Engineer: The target is bacterial large ribosomal subunit protein bL21: MFAVLKTGGKQYKVAKNDTFAVEKLAAEPGETVQFNDILMLGGDAVTVGVPFVADAAVQAEVVDQFKGPKTISYKKRRRKHSSQRKKGHRQQLTMVRVTEILASGAGKSGVKAAIGAGSAPAAAE

The starting nanobody, numbered sequentially rather than by an antibody scheme, is: QVQLQESGGGLVQPGGSLRLSCAASGDDIEDYNMGWYRQAPGHQRELVAVKIGDDYEYYTESVKGRFTISRDNARKMVYLQMNSLKPEDTAVYYCNARDEDDYNFYYEGDGYWGQGTQVTVSS

Predicted starting complex, target first:
């Protein structure tokens, strides 16, 4: 069984035990998080969301937090020279490994939602 | 576009070492996340290691501590140093290049692939 999830404005096709990276999440390595925005479930049967499959989720363990490479402008220069600019910025990323795909029961799982670090509430004191 | 060609595979005894090479032609490789994958008979292709930019490496658990991925952007080369080889490392090894913003490593639809090099670990 596989799922297509949406997070950070991107879509990811994933199966159990797959490893992938997303925009930085408000979570620490070793924690399990749940992606609730499931566009479809596939495999033996297909379920397509409108826009999301109700009560479905992908659960994943956070593996690492890291920075991606710098923005690369030379490849885009060949297609669109007027957009060339040099950036020192590196995207912050979270590496995760899929532990489970839930076709239902997401609301009762007890696993916290995968929330982007930029969307997380300020830490309580 | 980039074209990839692997070399350095062969037959090795358990506990031995091999160094795989991946030569790229076409585009420069600094714009890509470079990876090594392997496929044993009767199994799906699996991620072995990925080099994200110059600073970050991910290894699948079964090879962590034994394999080292590296890249030489100036020479357009990617390497996999494989130490302490085991019979379960027997597979065809593939070099892969994905755009720098492609982090869905098990999604097979994107990127550039080499033709593969056979690694056999056997007495």
């Amino acid at each position: 069984m596989f799922a297509v999830l949406k997070t950070g404005g991107k879509q990811y096709k994933v199966a159990k035990n797959d490893t992938f990276a997303v925009e930085k999440l408000a979570a620490e390595p070793g924690e399990t998080v749940q992606f609730n925005d499931i566009l479809m479930l596939g495999g033996d049967a297909v379920t397509v969301g409108v826009p999301f499959v109700a009560d479905a989720a992908v659960q994943a363990e956070v593996v690492d937090q890291f920075k991606g490479p710098k923005t690369i402008s030379y490849k885009k220069r060949r297609r669109k020279h007027s957009s060339q600019r040099k950036k020192g910025h590196r995207q912050q990323l979270t590496m995760v490994r899929v532990t489970e795909i839930l076709a239902s029961g997401a609301g009762k799982s007890g696993v916290k939602a995968a929330i982007g670090a930029g969307s997380a509430p300020a830490a309580a004191e | 576009q980039v074209q990839l060609q692997e070399s350095g595979g062969g037959l090795v005894q358990p506990g031995g070492s091999l160094r795989l090479s991946c030569a790229a032609s076409g585009d420069d490789i600094e714009d890509y996340n470079m990876g090594w994958y392997r496929q044993a008979p009767g199994h799906q292709r699996e991620l072995v290691a990925v080099k994200i930019g110059d600073d970050y490496e991910y290894y699948t658990e079964s090879v962590k501590g034994r394999f080292t991925i590296s890249r030489d952007n100036a020479r357009k080369m990617v390497y996999l140093q494989m130490n302490s080889l085991k019979p379960e490392d027997t597979a065809v090894y593939y070099c892969n290049a994905r755009d720098e913003d492609d982090y869905n490593f098990y999604y097979e639809g994107d990127g550039y692939w080499g033709q593969g090099t056979q690694v056999t670990v056997s007495s």

Analyst: All structures and changes in binding here are predictions, not measurements.

Engineer: What does D55W do in the binder's CDR2?

Analyst: It brings a large predicted loss. Asp55 forms a salt bridge with target Arg90, which neutral tryptophan cannot replace. That may contribute, but the mutant cannot be placed reliably on the target, so its contacts are unknown.

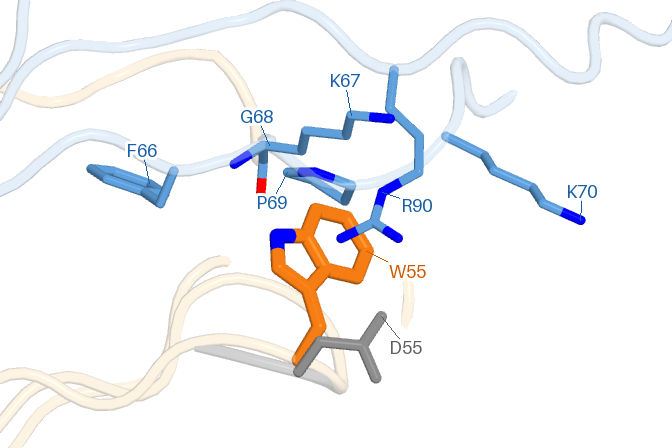
D55W laid onto the earlier design's pose, with the old side chain gray, the new one orange and target residues, including Phe66, Pro69 and Arg90, blue. In every panel, a dashed line is a polar contact in that particular model; the text goes by what most predictions agree on, which may be fewer bonds.

Engineer: What about Y107P in CDR3?

Analyst: Predicted affinity hardly moves. Tyr107 rests against target Lys13, whereas proline finds no lasting partner, and binder Tyr106 also loses its packing on target Thr19. Those contacts appear dispensable here. The starting design remains the running best.

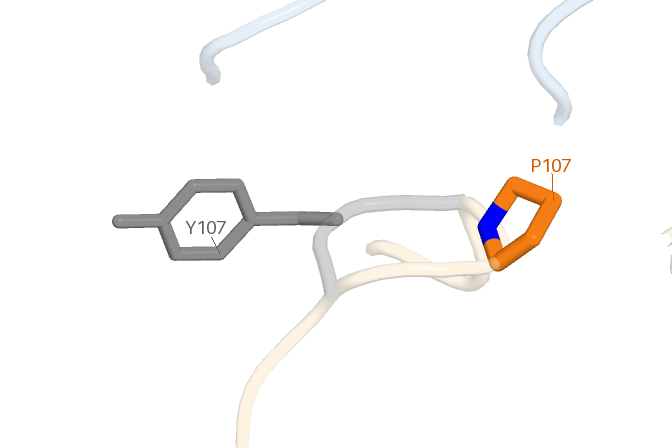
Y107P, with the old binder laid onto the new pose and no target residue near enough to draw.

Engineer: And Y106D, next door?

Analyst: The prediction is essentially unchanged. Tyr106 lies against target Asp18 and Thr19. Aspartate still touches Asp18 and hydrogen-bonds to the Thr19 backbone, but it brings two negative charges together. The bond and the repulsion may offset each other.

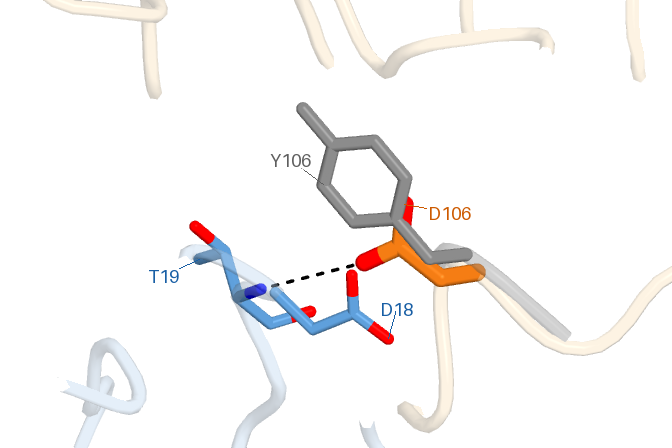
Y106D beside target Asp18 and Thr19.

Engineer: How does G111S fare, further along CDR3?

Analyst: It gives a predicted gain and becomes the running best. Neither glycine nor serine holds a contact with the target. Binder Phe105 picks up packing on target Phe20, but that also happens with Y106D without benefit, so the contacts leave this gain unexplained.

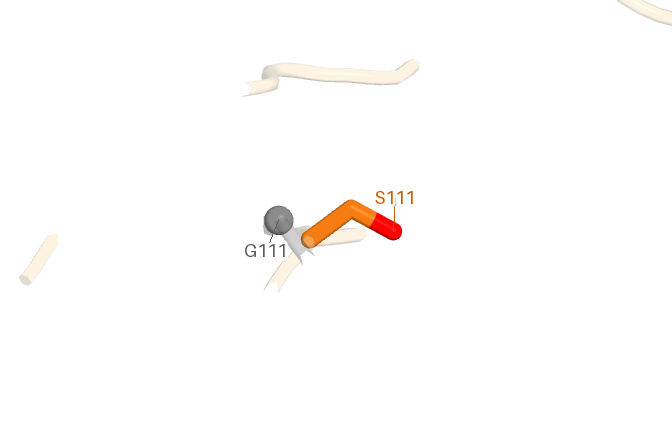
G111S, with no target residue close enough to show.

Engineer: With Ser111 in place, what does R98H do?

Analyst: This mutation is expected to reduce affinity, so Arg98 stays. Neither residue at this CDR3 position touches the target consistently. Arginine might help support the loop, but the contacts offer no explanation.

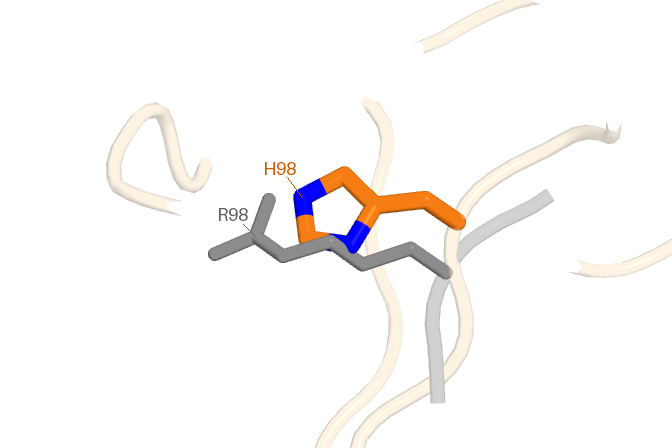
R98H, with no target residue within drawing range.

Engineer: What happens with Y106G?

Analyst: Predicted affinity rises, and Gly106 joins Ser111 in the running best. Where tyrosine packs against target Asp18 and Thr19, glycine only grazes them. However, binder Phe105 leaves target Phe20, packs on Thr19 and forms a backbone-to-backbone hydrogen bond with it. Binder framework residue Leu47 also reaches Thr19. Glycine's minimal size and flexibility plausibly let the loop settle against this target strand in a way that neither tyrosine nor aspartate allows.

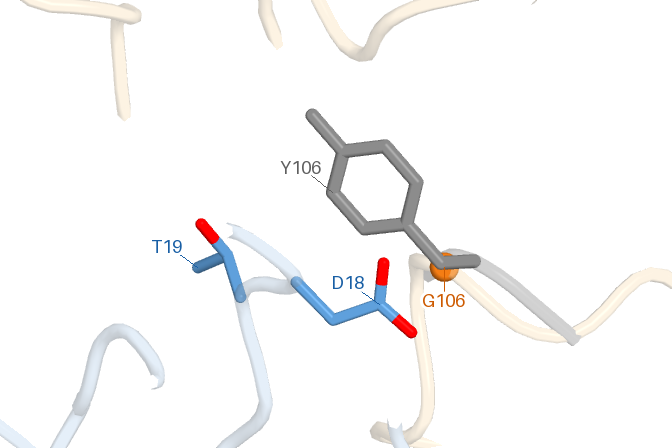
Y106G beside target Asp18 and Thr19.

Engineer: How does D55W behave on this new background?

Analyst: It is predicted to destabilize the complex. Tryptophan hydrogen-bonds to the backbone of target Lys67 and lies against Gly68, Pro69 and Arg90, while binder Glu100 gains contact with Pro69. The salt bridge to Arg90 is gone, though. With tryptophan losing on both backgrounds, charge pairing seems to suit this site better than added surface. Asp55 stays.

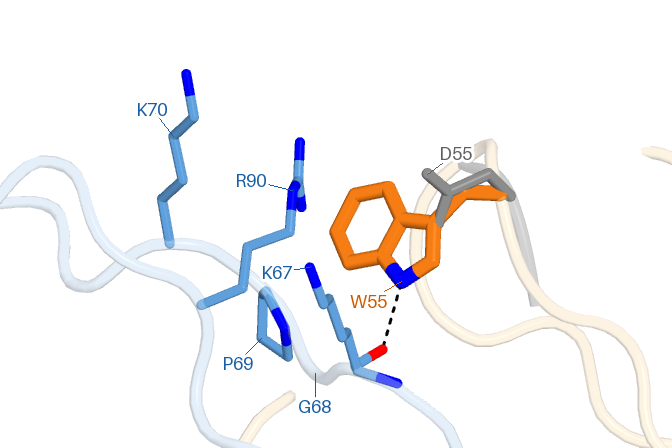
D55W with target Lys67, Gly68, Pro69, Lys70 and Arg90.

Engineer: What about Y58R, also in CDR2?

Analyst: Predicted affinity falls sharply. Tyr58 hydrogen-bonds to target Thr19 and packs against Thr19, Val63 and Met95. Arginine keeps Val63 and Met95 but loses both interactions with Thr19. It also puts a charge beside nonpolar side chains, which probably adds to the cost.

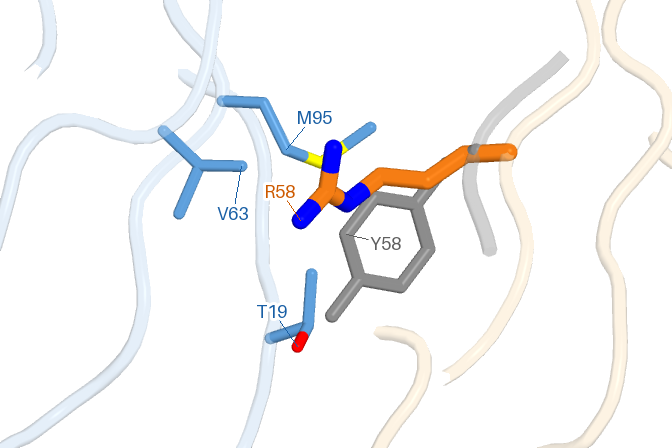
Y58R among target Thr19, Val63 and Met95.

Engineer: Does E30V in CDR1 change anything?

Analyst: Expected affinity stays about level, so the mutation is not carried forward. Neither glutamate nor valine engages the target steadily, which may be why exchanging a charge for a nonpolar branch matters so little.

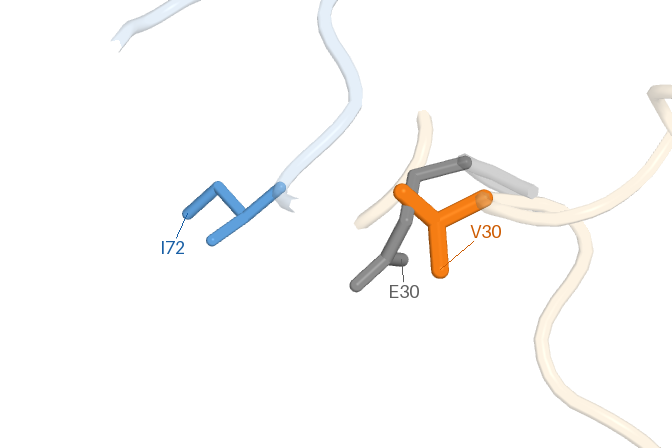
E30V with target Ile72.

Engineer: And E30G at the same position?

Analyst: That is also predicted to be neutral. Glycine, like glutamate, has no persistent target contact. Together with the valine result, this suggests that the interface does not depend on this side chain.

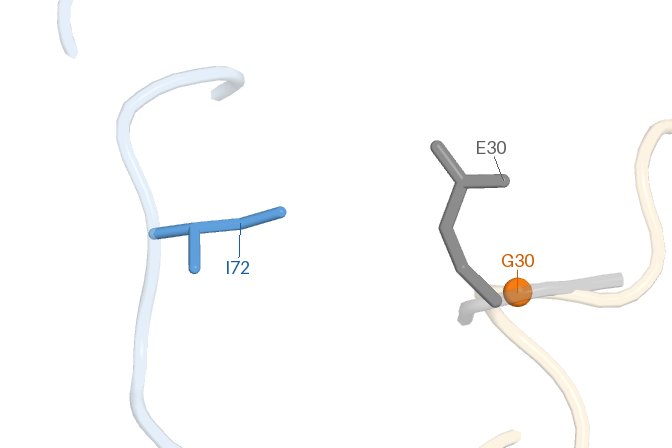
E30G with target Ile72.

Engineer: What does the neighboring mutation D31A do?

Analyst: There is no clear predicted gain or loss. In the running best, Asp31 only brushes target Ile72, and alanine makes similarly faint contact with target Lys75. Neither touch seems to contribute much, and Asp31 stays.

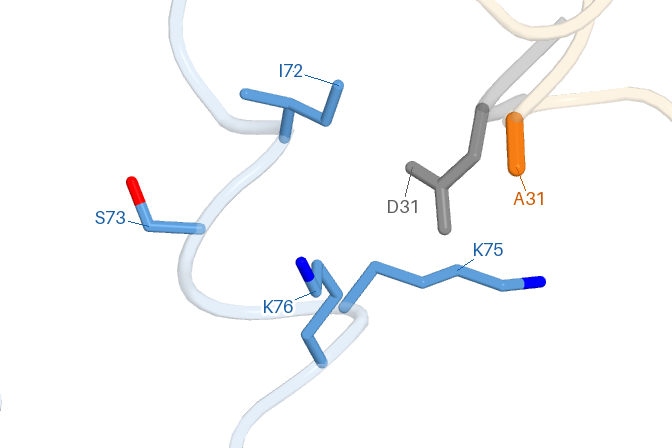
D31A with target Ile72, Ser73, Lys75 and Lys76.

Engineer: Back in CDR3, how does Y107Q fare?

Analyst: The complex is predicted to be about as stable as before. Glutamine preserves tyrosine's packing on target Lys13 and adds a hydrogen bond to target Asp18. Meanwhile, binder Asn104 and Phe105 lose their packing on target Tyr12 and Thr19, respectively. These changes may cancel, although the earlier proline result suggests that the position is simply tolerant. The running best keeps Tyr107.

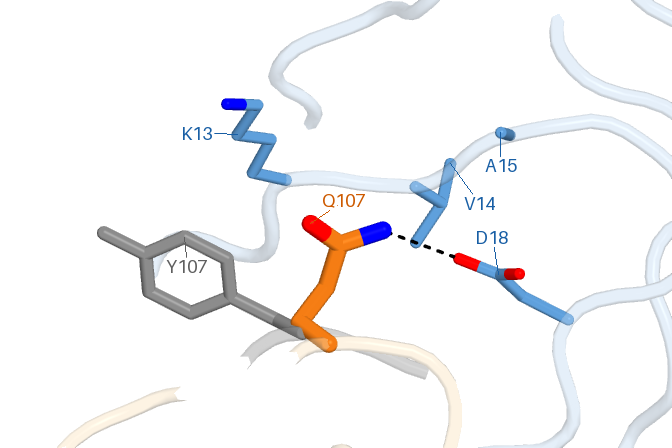
Y107Q with target Lys13, Val14, Ala15 and Asp18.

Engineer: What about Y32F in CDR1?

Analyst: Predicted affinity is much the same, and the running best stands. The mutation removes only a hydroxyl, and neither ring maintains contact with the target, so there is apparently little to disturb.

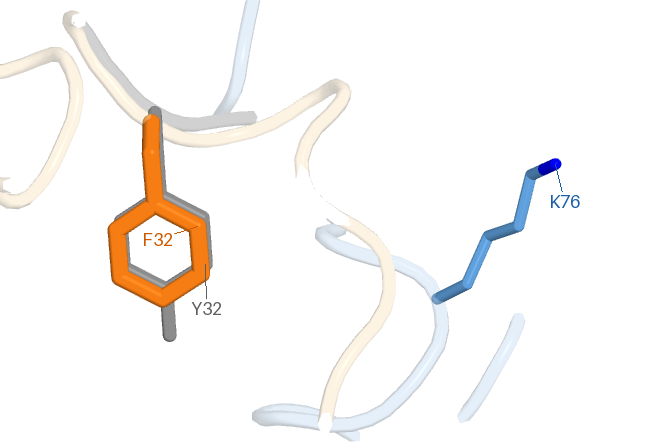
Y32F with target Lys76.

Engineer: What happens with Y56I in CDR2?

Analyst: It is expected to reduce affinity greatly. Tyr56 hydrogen-bonds to target Asp64 and packs against Asp64 and Phe66. Isoleucine, shorter and without a hydroxyl, retains only Phe66. The binder also shifts on the target, and its Tyr58 loses the hydrogen bond to target Thr19. Tyr56 therefore seems to help position the binder as well as making its own contacts.

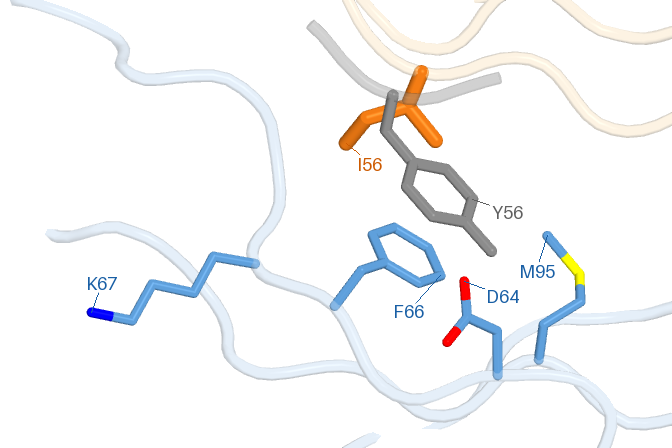
Y56I with target Asp64, Phe66, Lys67 and Met95.

Engineer: How does the design with Y58I compare?

Analyst: It shows a large predicted loss against the running best. Of tyrosine's target partners, Thr19, Val63 and Met95, isoleucine keeps just Met95, and the hydrogen bond disappears. Binder Tyr56 also stops packing on target Asp64. A short, branched side chain apparently cannot span this site as the ring and its hydroxyl do.

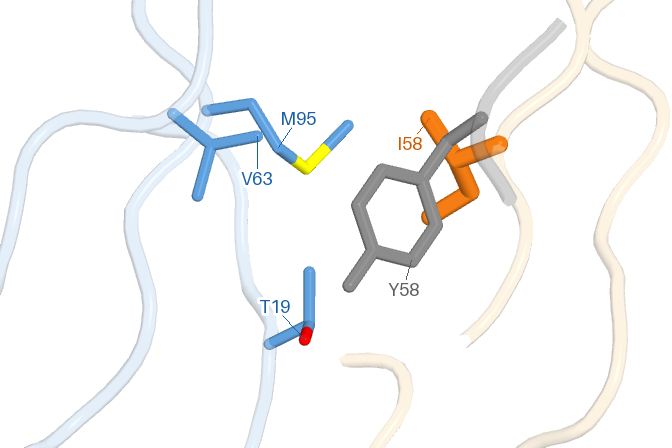
Y58I among target Thr19, Val63 and Met95.

Engineer: And Y58L?

Analyst: Predicted affinity falls, though less steeply than with arginine or isoleucine. Leucine packs on target Thr19 and Met95 but gives up Val63 and the hydrogen bond, while binder Leu47 and Phe105 lose their packing on Thr19. Leucine alone among these replacements still reaches Thr19, which may soften the loss. All of them lack tyrosine's hydrogen bond, but they change shape too, so the hydroxyl's own share is unknown.

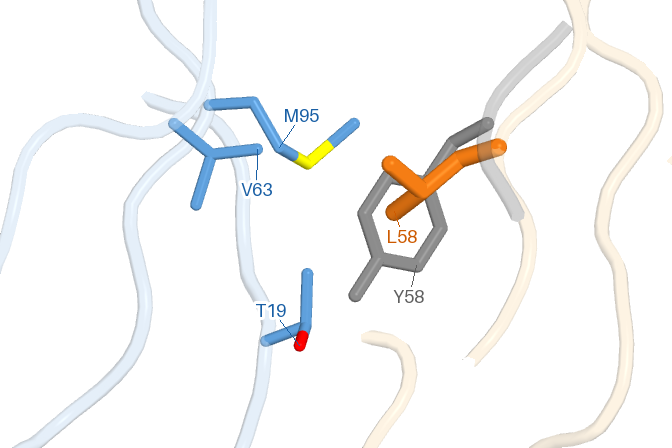
Y58L among target Thr19, Val63 and Met95.

Engineer: Which design comes out best overall?

Analyst: The one carrying G111S and Y106G. It shows a large predicted gain over the start, with moderate confidence in the modelled interface. Its sequence is: QVQLQESGGGLVQPGGSLRLSCAASGDDIEDYNMGWYRQAPGHQRELVAVKIGDDYEYYTESVKGRFTISRDNARKMVYLQMNSLKPEDTAVYYCNARDEDDYNFGYEGDSYWGQGTQVTVSS

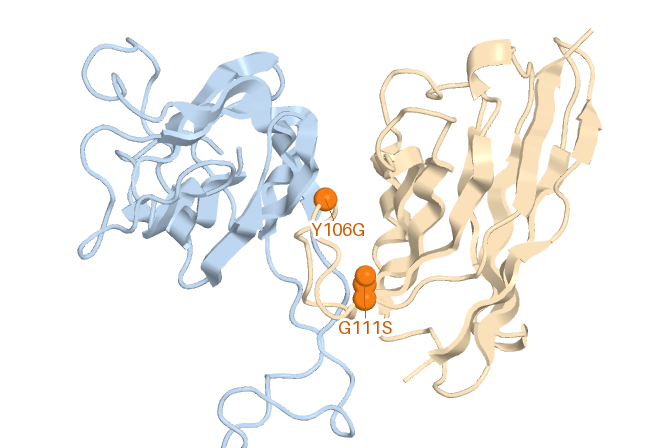
The whole final complex, with the target pale blue, the binder pale orange and the changes Y106G and G111S marked by orange spheres.

Engineer: So what does this target want from a binder?

Analyst: The predictions favor CDR2 side chains that combine aromatic packing with a hydrogen bond: Tyr56 against target Asp64 and Phe66, and Tyr58 against target Thr19, Val63 and Met95. They also favor a negative charge at binder position 55 to pair with target Arg90. Binder Ile52 adds nonpolar contact with target Phe66 and Pro69, though its importance is untested.

In CDR3, they favor a backbone that can approach the target's strands closely. Glycine at 106 appears to let binder Phe105 pair its backbone with target Thr19 while its ring rests on Met95. Binder Tyr103 likewise pairs with target Ala21, and binder Asp101 and Asn104 hydrogen-bond to target Lys10 and Lys13, respectively, although no mutation probes these residues directly. Serine is preferred to glycine at 111 for reasons that remain unclear.

Binder positions 30, 31, 32 and 107 tolerate the mutations tried, without predicted benefit. The predictions argue against aliphatic replacements for Tyr56 or Tyr58, arginine at 58, histidine at 98, and trading the Asp55 salt bridge for bulk, even when the larger side chain touches more of the target.